# Antibody edits against an Actinomycetes DUF1499 domain-containing protein

Target: MGASYEETMIVPIAAADVGQRAFEVLRHLQGAAGSIATTQPGVLSASFRATWRKWGEKVIVHIDQASDGTVVRIRSACAFPFQVFDWGVNRGNVQRIRAGLESPRRTEVR

Starting Fv, with heavy (HC) and light (LC) chains each numbered sequentially: VH: QVQLVQSGAEVKKPGASVKVSCKASGYNLKENFIHWVRQAPGQGLEWMGRIFMGYNYTKYAPRLQDRVTMTRDTSTSTVYMELSSLRSEDTAVYYCARNNGIRHEEYWGQGTTVTVSS VL: DVVMTQSPLSLPVTLGQPASISCKSSQSLLNSQGNTFLHWFQQRPGQSPRRLIYKASNRDSGVPDRFSGSGSGTDFTLKISRVEAEDVGVYYCMQSLQYPPTFGQGTRLEIK

A model of the two together, with the target as the first chain:
Amino acid sequence: MGASYEETMIVPIAAADVGQRAFEVLRHLQGAAGSIATTQPGVLSASFRATWRKWGEKVIVHIDQASDGTVVRIRSACAFPFQVFDWGVNRGNVQRIRAGLESPRRTEVR
Amino acid sequence: QVQLVQSGAEVKKPGASVKVSCKASGYNLKENFIHWVRQAPGQGLEWMGRIFMGYNYTKYAPRLQDRVTMTRDTSTSTVYMELSSLRSEDTAVYYCARNNGIRHEEYWGQGTTVTVSS
Amino acid sequence: DVVMTQSPLSLPVTLGQPASISCKSSQSLLNSQGNTFLHWFQQRPGQSPRRLIYKASNRDSGVPDRFSGSGSGTDFTLKISRVEAEDVGVYYCMQSLQYPPTFGQGTRLEIK
């Protein structure tokens, strides 16, 4: 993988609920051309494709139940292996996903 | 340097309420839980509940949930535990503990003695 | 609630000798991802508790390597390879898989 960015965060709800929420956040952010797969228990993989980038990014979300809450590692990497500069795209992807997981006020859906 | 400093000892009568504070110092608390654990004289430890410091998320021990409230003030890095309808069996040392699952760190306050007597 | 049972409840030990504390849970503490949610705490006389071991076998920062944890499922052991005077206190196991988190009744370690 090319250039990448990663953050780790804690979410205070159960790992299964975090998994469902992460899926919803990823689907919202990736657009119509993307795909999401659960590669193993607690691991989500998503393709992010932007109109100006031919190969886009690969996003991996690793969800681990901790002794207290749930630890989430979010990594975004350029899918093209020779891309060494990402112009902040991977950081942007990770930060938007993090924000989606932190915001419980968006949970008031009927 | 991480420290948890709790408010001082309290003596209360049955039926009253007590509110114990726990002030955390050091780095950013937003990825931390604060737990409350109590210890009656000569007894073991009892978990009372926790509060997440990043946003308003609490969970209480089922047998206490009708009487315990935990709140946070992120601007002062302080957590409050309030226990109402006090009984003599609530006499205990009350501890706060800070947990960070990413860094695998845990710190404890010095304890606050609450005595409930008529 | 998950019941945590420690043995022995009182453990006199000669300085420099090994010590072993057992903890048994009424339910498995293994989650679906293969992690074990059993933790060990030390409370020295007159002090607040301190976590020694998290997730059955991981030492917290600053905990001497003479402390080790092992076990899985429902049976767990804390070992001290060579007891020192500073190890005097009460040791608790605690589970955090099921709500509410629950502690064992404690094992008091003494120098004889």

All structures and outcomes here come from computational prediction rather than laboratory measurement.

## Design 1: HC Phe52Arg and Tyr57Val

Problem: In CDR-H2, HC Phe52 rests on target Ile10 and Pro12, and HC Tyr57 on Pro12 and Ile13. Are Phe52Arg and Tyr57Val together likely to harm binding?

Solution: Yes, they are predicted to be very harmful, and both are dropped. Neither new side chain is placed reliably. Stripping two aromatic rings from a hydrophobic patch is a plausible cause.

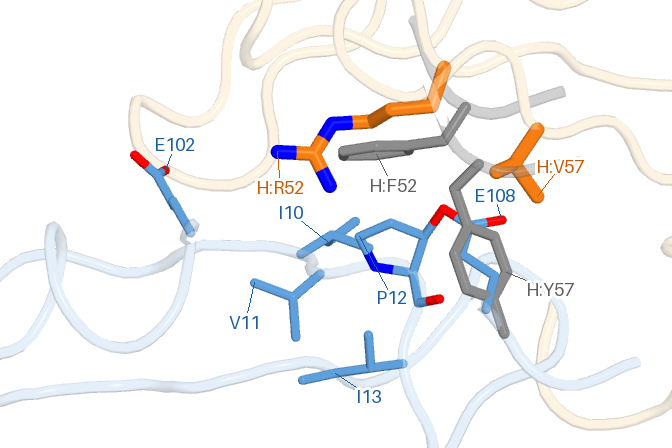
HC Phe52Arg and Tyr57Val appear near target Ile10, Pro12 and Ile13, with old side chains gray, new ones orange and target residues blue. The close-ups each come from a single predicted structure, whose polar contacts are dashed; the text counts only contacts that most of the models share.

## Design 2: HC Gly101Val

Problem: HC Gly101, in CDR-H3, grazes target Ile10 and Val71. True or false: compared with the starting design, Gly101Val changes binding very little.

Solution: False; predicted binding improves, and the edit is kept. Valine contacts target Ile10, Ala66 and Asp68, probably filling space that glycine leaves empty. HC Lys30 also gains a salt bridge to target Glu102.

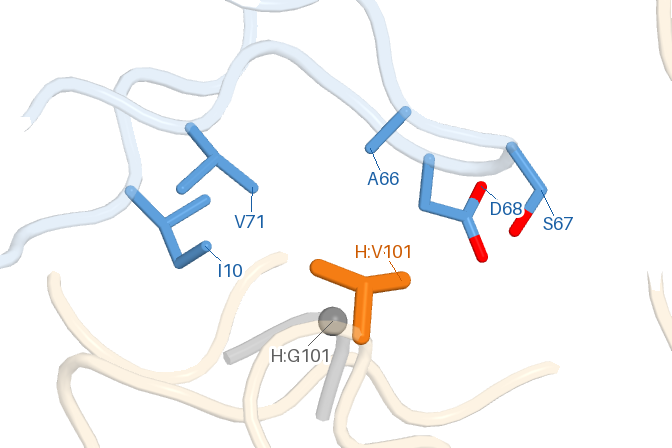
HC Gly101Val is shown with target Ile10, Ala66 and Asp68.

## Design 3: HC Glu31Trp

Problem: HC Glu31, in CDR-H1, only brushes target Ile10. Does Glu31Trp strengthen or weaken the complex?

Solution: It weakens the modelled complex, so glutamate stays. The tryptophan's position is uncertain, leaving the loss unexplained.

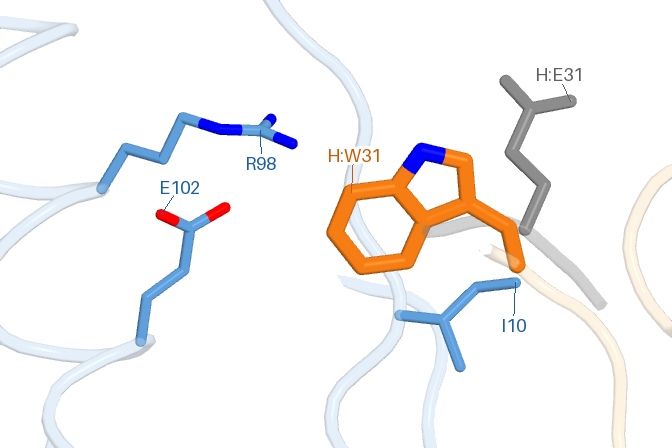
HC Glu31Trp is shown with target Ile10, Arg98 and Glu102.

## Design 4: HC Thr58Asn, LC Asn31Tyr and LC Ser96Asn

Problem: HC Thr58 (CDR-H2) grazes target Arg110, LC Asn31 (CDR-L1) hydrogen-bonds to target Gln65, and LC Ser96 (CDR-L3) lies against target Ser67. Is this triple edit an improvement or a regression?

Solution: A predicted regression, and none is kept. No dependable geometry emerges, though tyrosine may be too bulky to reproduce asparagine's hydrogen bond.

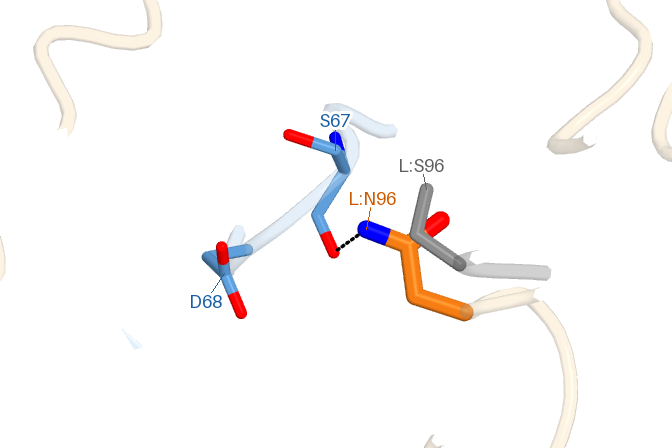
LC Ser96Asn is shown with target Ser67 and Asp68.

## Design 5: HC Arg50Thr

Problem: HC Arg50, in CDR-H2, lies against the target's loop residue Asp68 and forms a salt bridge with it. Is Arg50Thr likely to harm binding?

Solution: Yes, the predicted harm is large, so arginine stays. The new pose is uncertain, but short, neutral threonine cannot supply the charge pairing, which probably matters.

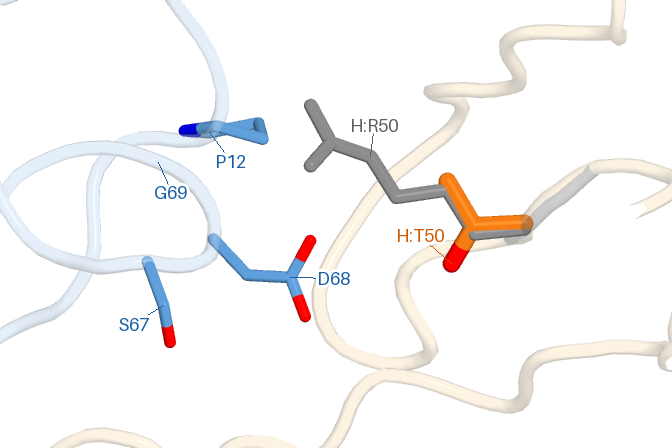
HC Arg50Thr is laid onto the earlier design's pose beside target Pro12 and Asp68.

## Design 6: HC Tyr57His

Problem: HC Tyr57 now touches target Pro12, Ile13 and Glu108. True or false: compared with the best design so far, Tyr57His changes binding very little.

Solution: False; computed binding improves, and histidine carries forward. The smaller ring touches the same three residues, while HC His35 loses its hydrogen bond to target Asp68. These contacts do not explain the gain.

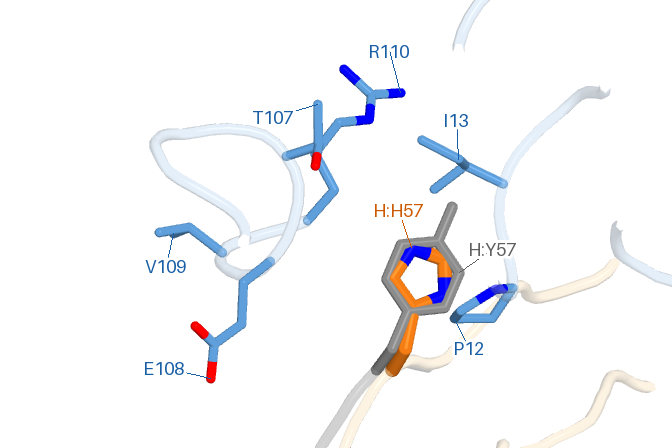
HC Tyr57His is shown with target Pro12, Ile13 and Glu108.

## Design 7: HC Phe33Leu

Problem: HC Phe33, in CDR-H1, spans target Ile10, Pro12 and Asp68. Does Phe33Leu strengthen or weaken the complex?

Solution: It greatly weakens the predicted complex and is dropped. Leucine reaches only Asp68, and HC Arg50 loses its salt bridge and its hydrogen bond to the target's Pro12 backbone. The broad ring probably both covers the hydrophobic patch and steadies the arginine.

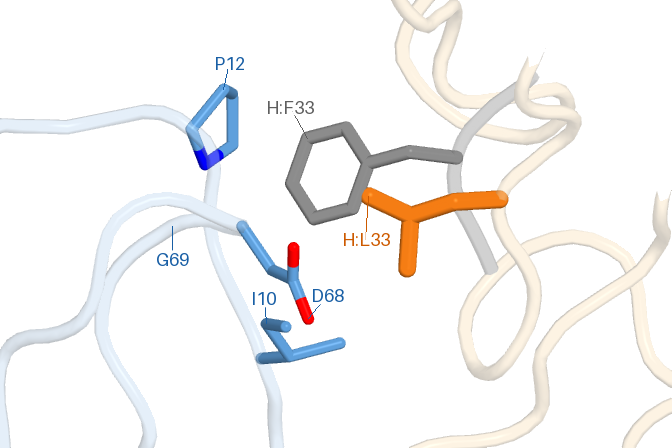
HC Phe33Leu is shown with target Ile10, Pro12 and Asp68.

## Design 8: HC Lys30Thr and Val101Leu

Problem: HC Lys30, in CDR-H1, pairs with target Glu102 but sits near the target's like-charged Arg98. HC Val101 touches target Ile10 and Ala66. Is Lys30Thr with Val101Leu an improvement or a regression?

Solution: A predicted regression, so neither is kept. Threonine merely grazes Ile10, and leucine retains valine's partners. The salt bridges from HC Lys30 and HC Arg50 both disappear, which may outweigh any relief of repulsion.

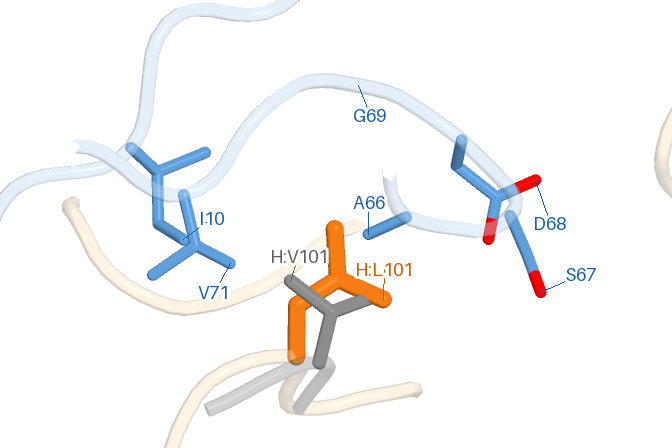
HC Val101Leu is shown with target Ile10, Ala66 and Asp68.

## Design 9: HC Val101Gly and LC Pro101His

Problem: HC Val101 rests on target Ile10 and Ala66, while LC Pro101, in CDR-L3, has no consistent target contact. Are these edits together likely to harm binding?

Solution: No, they are predicted to help, and both carry forward. Each new residue only skims the target, but HC His35 gains a hydrogen bond to target Asp68, and LC His39 gains one to target Ser67. These bonds may offset the loss of valine's packing and HC Lys30's salt bridge.

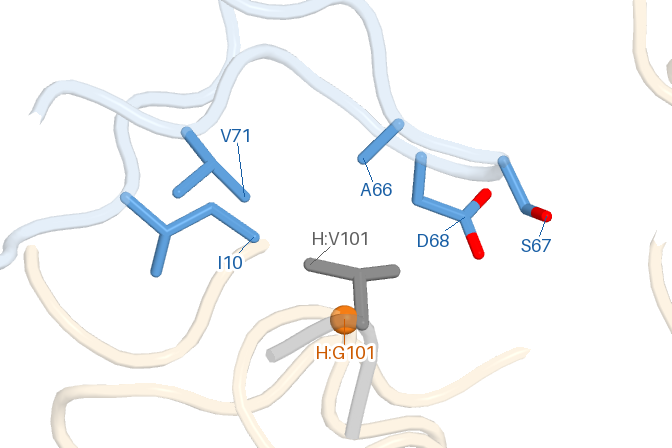
HC Val101Gly is shown with target Ile10, Ala66 and Val71.

## Design 10: HC His35Lys, HC Gly101Trp and LC Leu97Ile

Problem: HC His35 (CDR-H1) hydrogen-bonds to target Asp68, HC Gly101 grazes target Ile10 and Val71, and LC Leu97 (CDR-L3) brushes target Gln65. True or false: together these edits change binding very little.

Solution: False; predicted binding improves, and all three are kept. Tryptophan covers target Ala66, Ser67 and Asp68 and hydrogen-bonds to Asp68. Isoleucine's backbone bonds to Gln65, lysine makes no lasting target contact, and HC Lys30 and Arg50 regain their salt bridges. Fuller coverage of the loop may help, but no single edit can be credited.

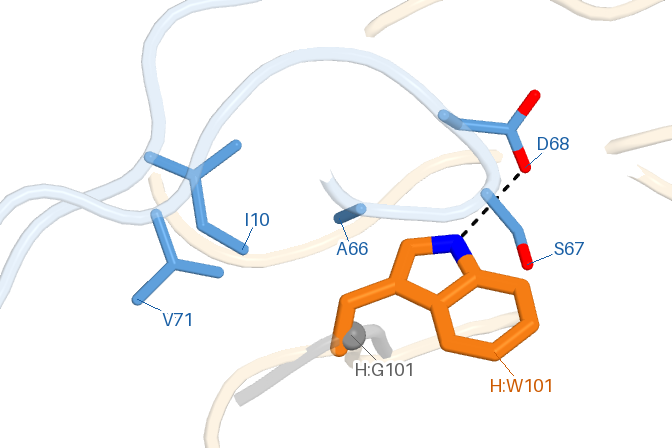
HC Gly101Trp is shown with target Ala66, Ser67 and Asp68.

## Design 11: HC Phe52Met

Problem: HC Phe52 lies against target Ile10 and Pro12. Does Phe52Met strengthen or weaken the complex?

Solution: It weakens the modelled complex, so phenylalanine stays. Methionine keeps both partners, but HC Tyr55 loses contact with target Pro104, and HC His57 with target Glu108. A rigid ring may organize CDR-H2 better than a flexible chain.

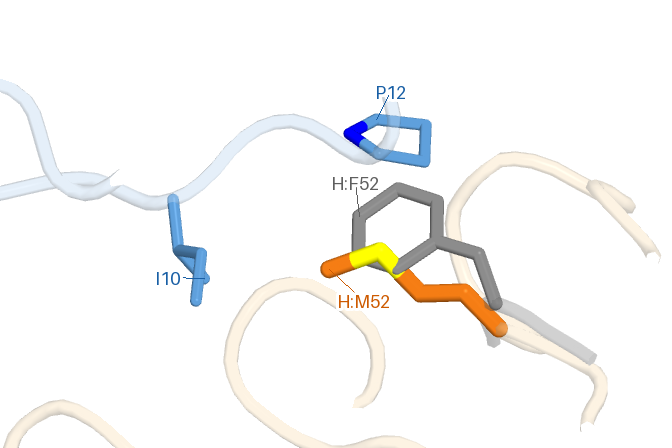
HC Phe52Met is shown with target Ile10 and Pro12.

## Design 12: HC Phe33His, HC Trp101Leu and LC Gln33His

Problem: HC Phe33 spans target Ile10, Pro12 and Asp68, and HC Trp101 covers target Ala66 through Asp68. LC Gln33 (CDR-L1) hydrogen-bonds to the target backbone at Ile63 and Gln65. Is this design an improvement or a regression?

Solution: A large predicted regression, and all three are dropped. HC His33 bonds to Asp68 but leaves Ile10 and Pro12. Leucine touches Ile10 and Asp68 without tryptophan's hydrogen bond, and LC His33 bonds to target Pro41 and Asp64 instead. The new polar contacts probably cannot repay the lost aromatic packing.

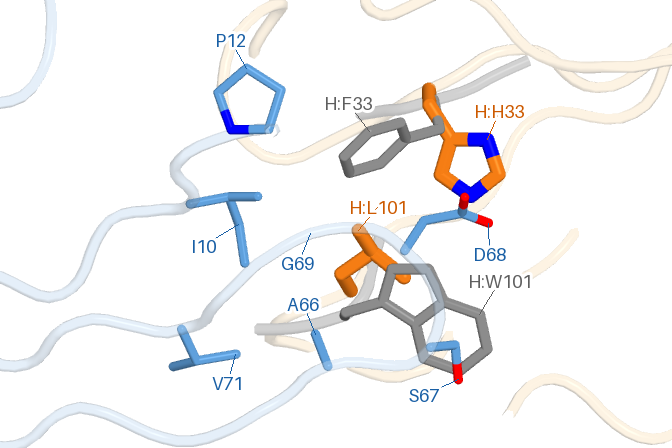
HC Trp101Leu and Phe33His are shown with target Ile10, Pro12 and Asp68.

## Design 13: LC His101Tyr

Problem: LC His101 now touches target Ser67 and hydrogen-bonds to its backbone. Is His101Tyr likely to harm binding?

Solution: Yes, harm is predicted, so histidine stays. Tyrosine keeps both contacts, but HC Arg50 and Trp101 lose packing against target Asp68, and LC Asn31 loses its bond to target Gln65. The larger ring may displace its neighbors.

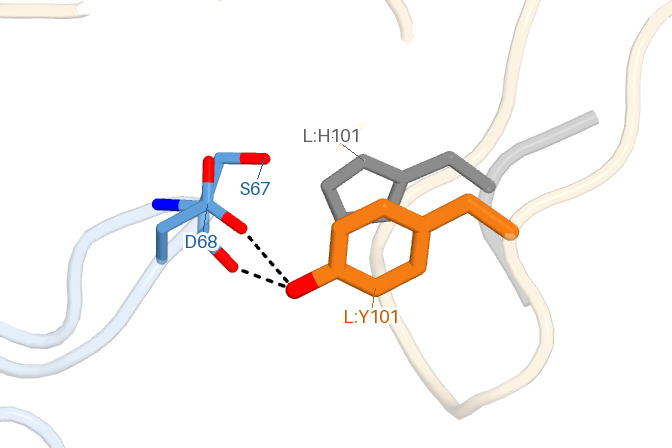
LC His101Tyr is shown with target Ser67 and Asp68.

## Design 14: HC Arg50Val

Problem: HC Arg50 pairs with target Asp68 and hydrogen-bonds to the target's Pro12 backbone. True or false: compared with the best design so far, Arg50Val changes binding very little.

Solution: False; predicted binding deteriorates sharply, and arginine stays. Valine still touches Asp68 but makes neither polar interaction. As with threonine, the missing charge and reach are the likely cause.

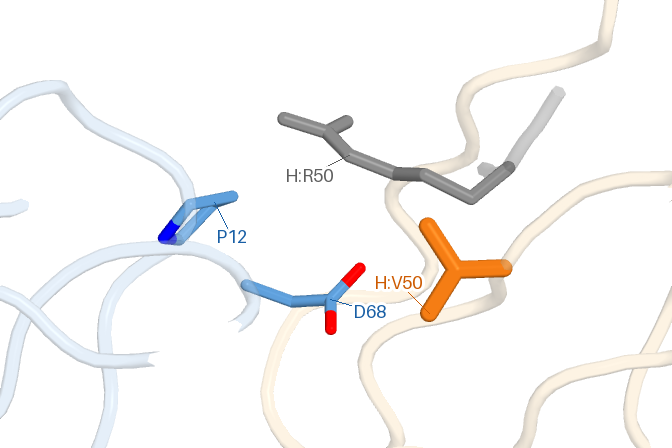
HC Arg50Val is shown with target Pro12 and Asp68.

## Design 15: HC Phe33Met and Tyr55Asn

Problem: HC Phe33 contacts target Ile10, Pro12 and Asp68, while HC Tyr55, in CDR-H2, rests on target Pro12 and Pro104. Do these edits strengthen or weaken the complex?

Solution: They greatly weaken the predicted complex and are dropped. Methionine misses Ile10, asparagine scarcely reaches Pro12, and HC Lys30 and Arg50 lose their salt bridges. Reduced aromatic cover probably loosens the interface, though each edit's share is unknown.

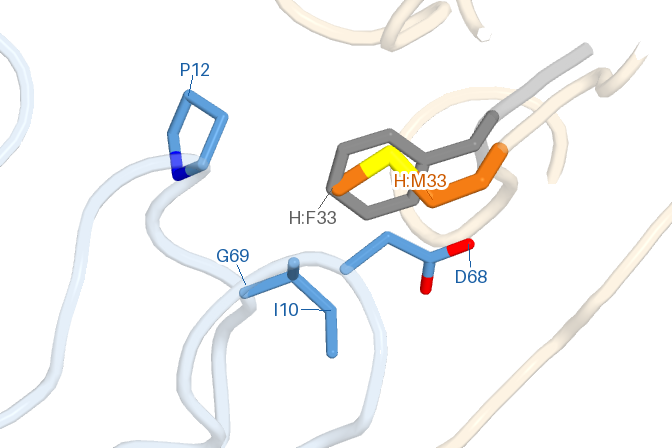
HC Phe33Met is shown with target Ile10, Pro12 and Asp68.

## What this target wants from a binder

Design 10 is the best overall, with predicted binding far better than the start's. It carries HC His35Lys, Tyr57His and Gly101Trp, plus LC Leu97Ile and Pro101His.

Final sequence: VH: QVQLVQSGAEVKKPGASVKVSCKASGYNLKENFIKWVRQAPGQGLEWMGRIFMGYNHTKYAPRLQDRVTMTRDTSTSTVYMELSSLRSEDTAVYYCARNNWIRHEEYWGQGTTVTVSS VL: DVVMTQSPLSLPVTLGQPASISCKSSQSLLNSQGNTFLHWFQQRPGQSPRRLIYKASNRDSGVPDRFSGSGSGTDFTLKISRVEAEDVGVYYCMQSIQYPHTFGQGTRLEIK

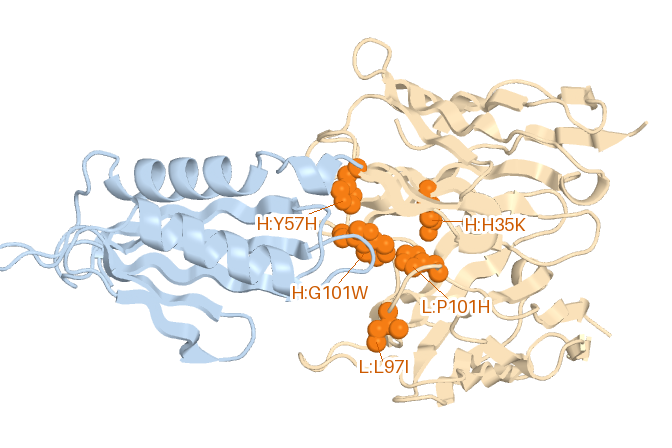
The final complex shows the target in pale blue and the binder in pale orange, with side chains that differ from the start as orange spheres.

The predictions favor aromatic cover over target Ile10, Pro12 and Ile13, supplied by HC Phe33, Phe52, Tyr55 and His57, with hydrophobic HC Ile102 against the adjoining strands.

Around target Gln65 through Asp68, they favor a long, positive side chain at HC 50 and a network of hydrogen bonds, including those from LC Asn31, Gln33, Ser96 and His101. At HC 101, valine beats glycine as a single edit, while tryptophan belongs to the best combination.

They disfavor short, neutral replacements for HC Arg50, nonaromatic residues at HC 33 or 52, tryptophan at HC 31 and tyrosine at LC 101. Even an edit that keeps its own contacts can lower predicted binding when its neighbors lose theirs.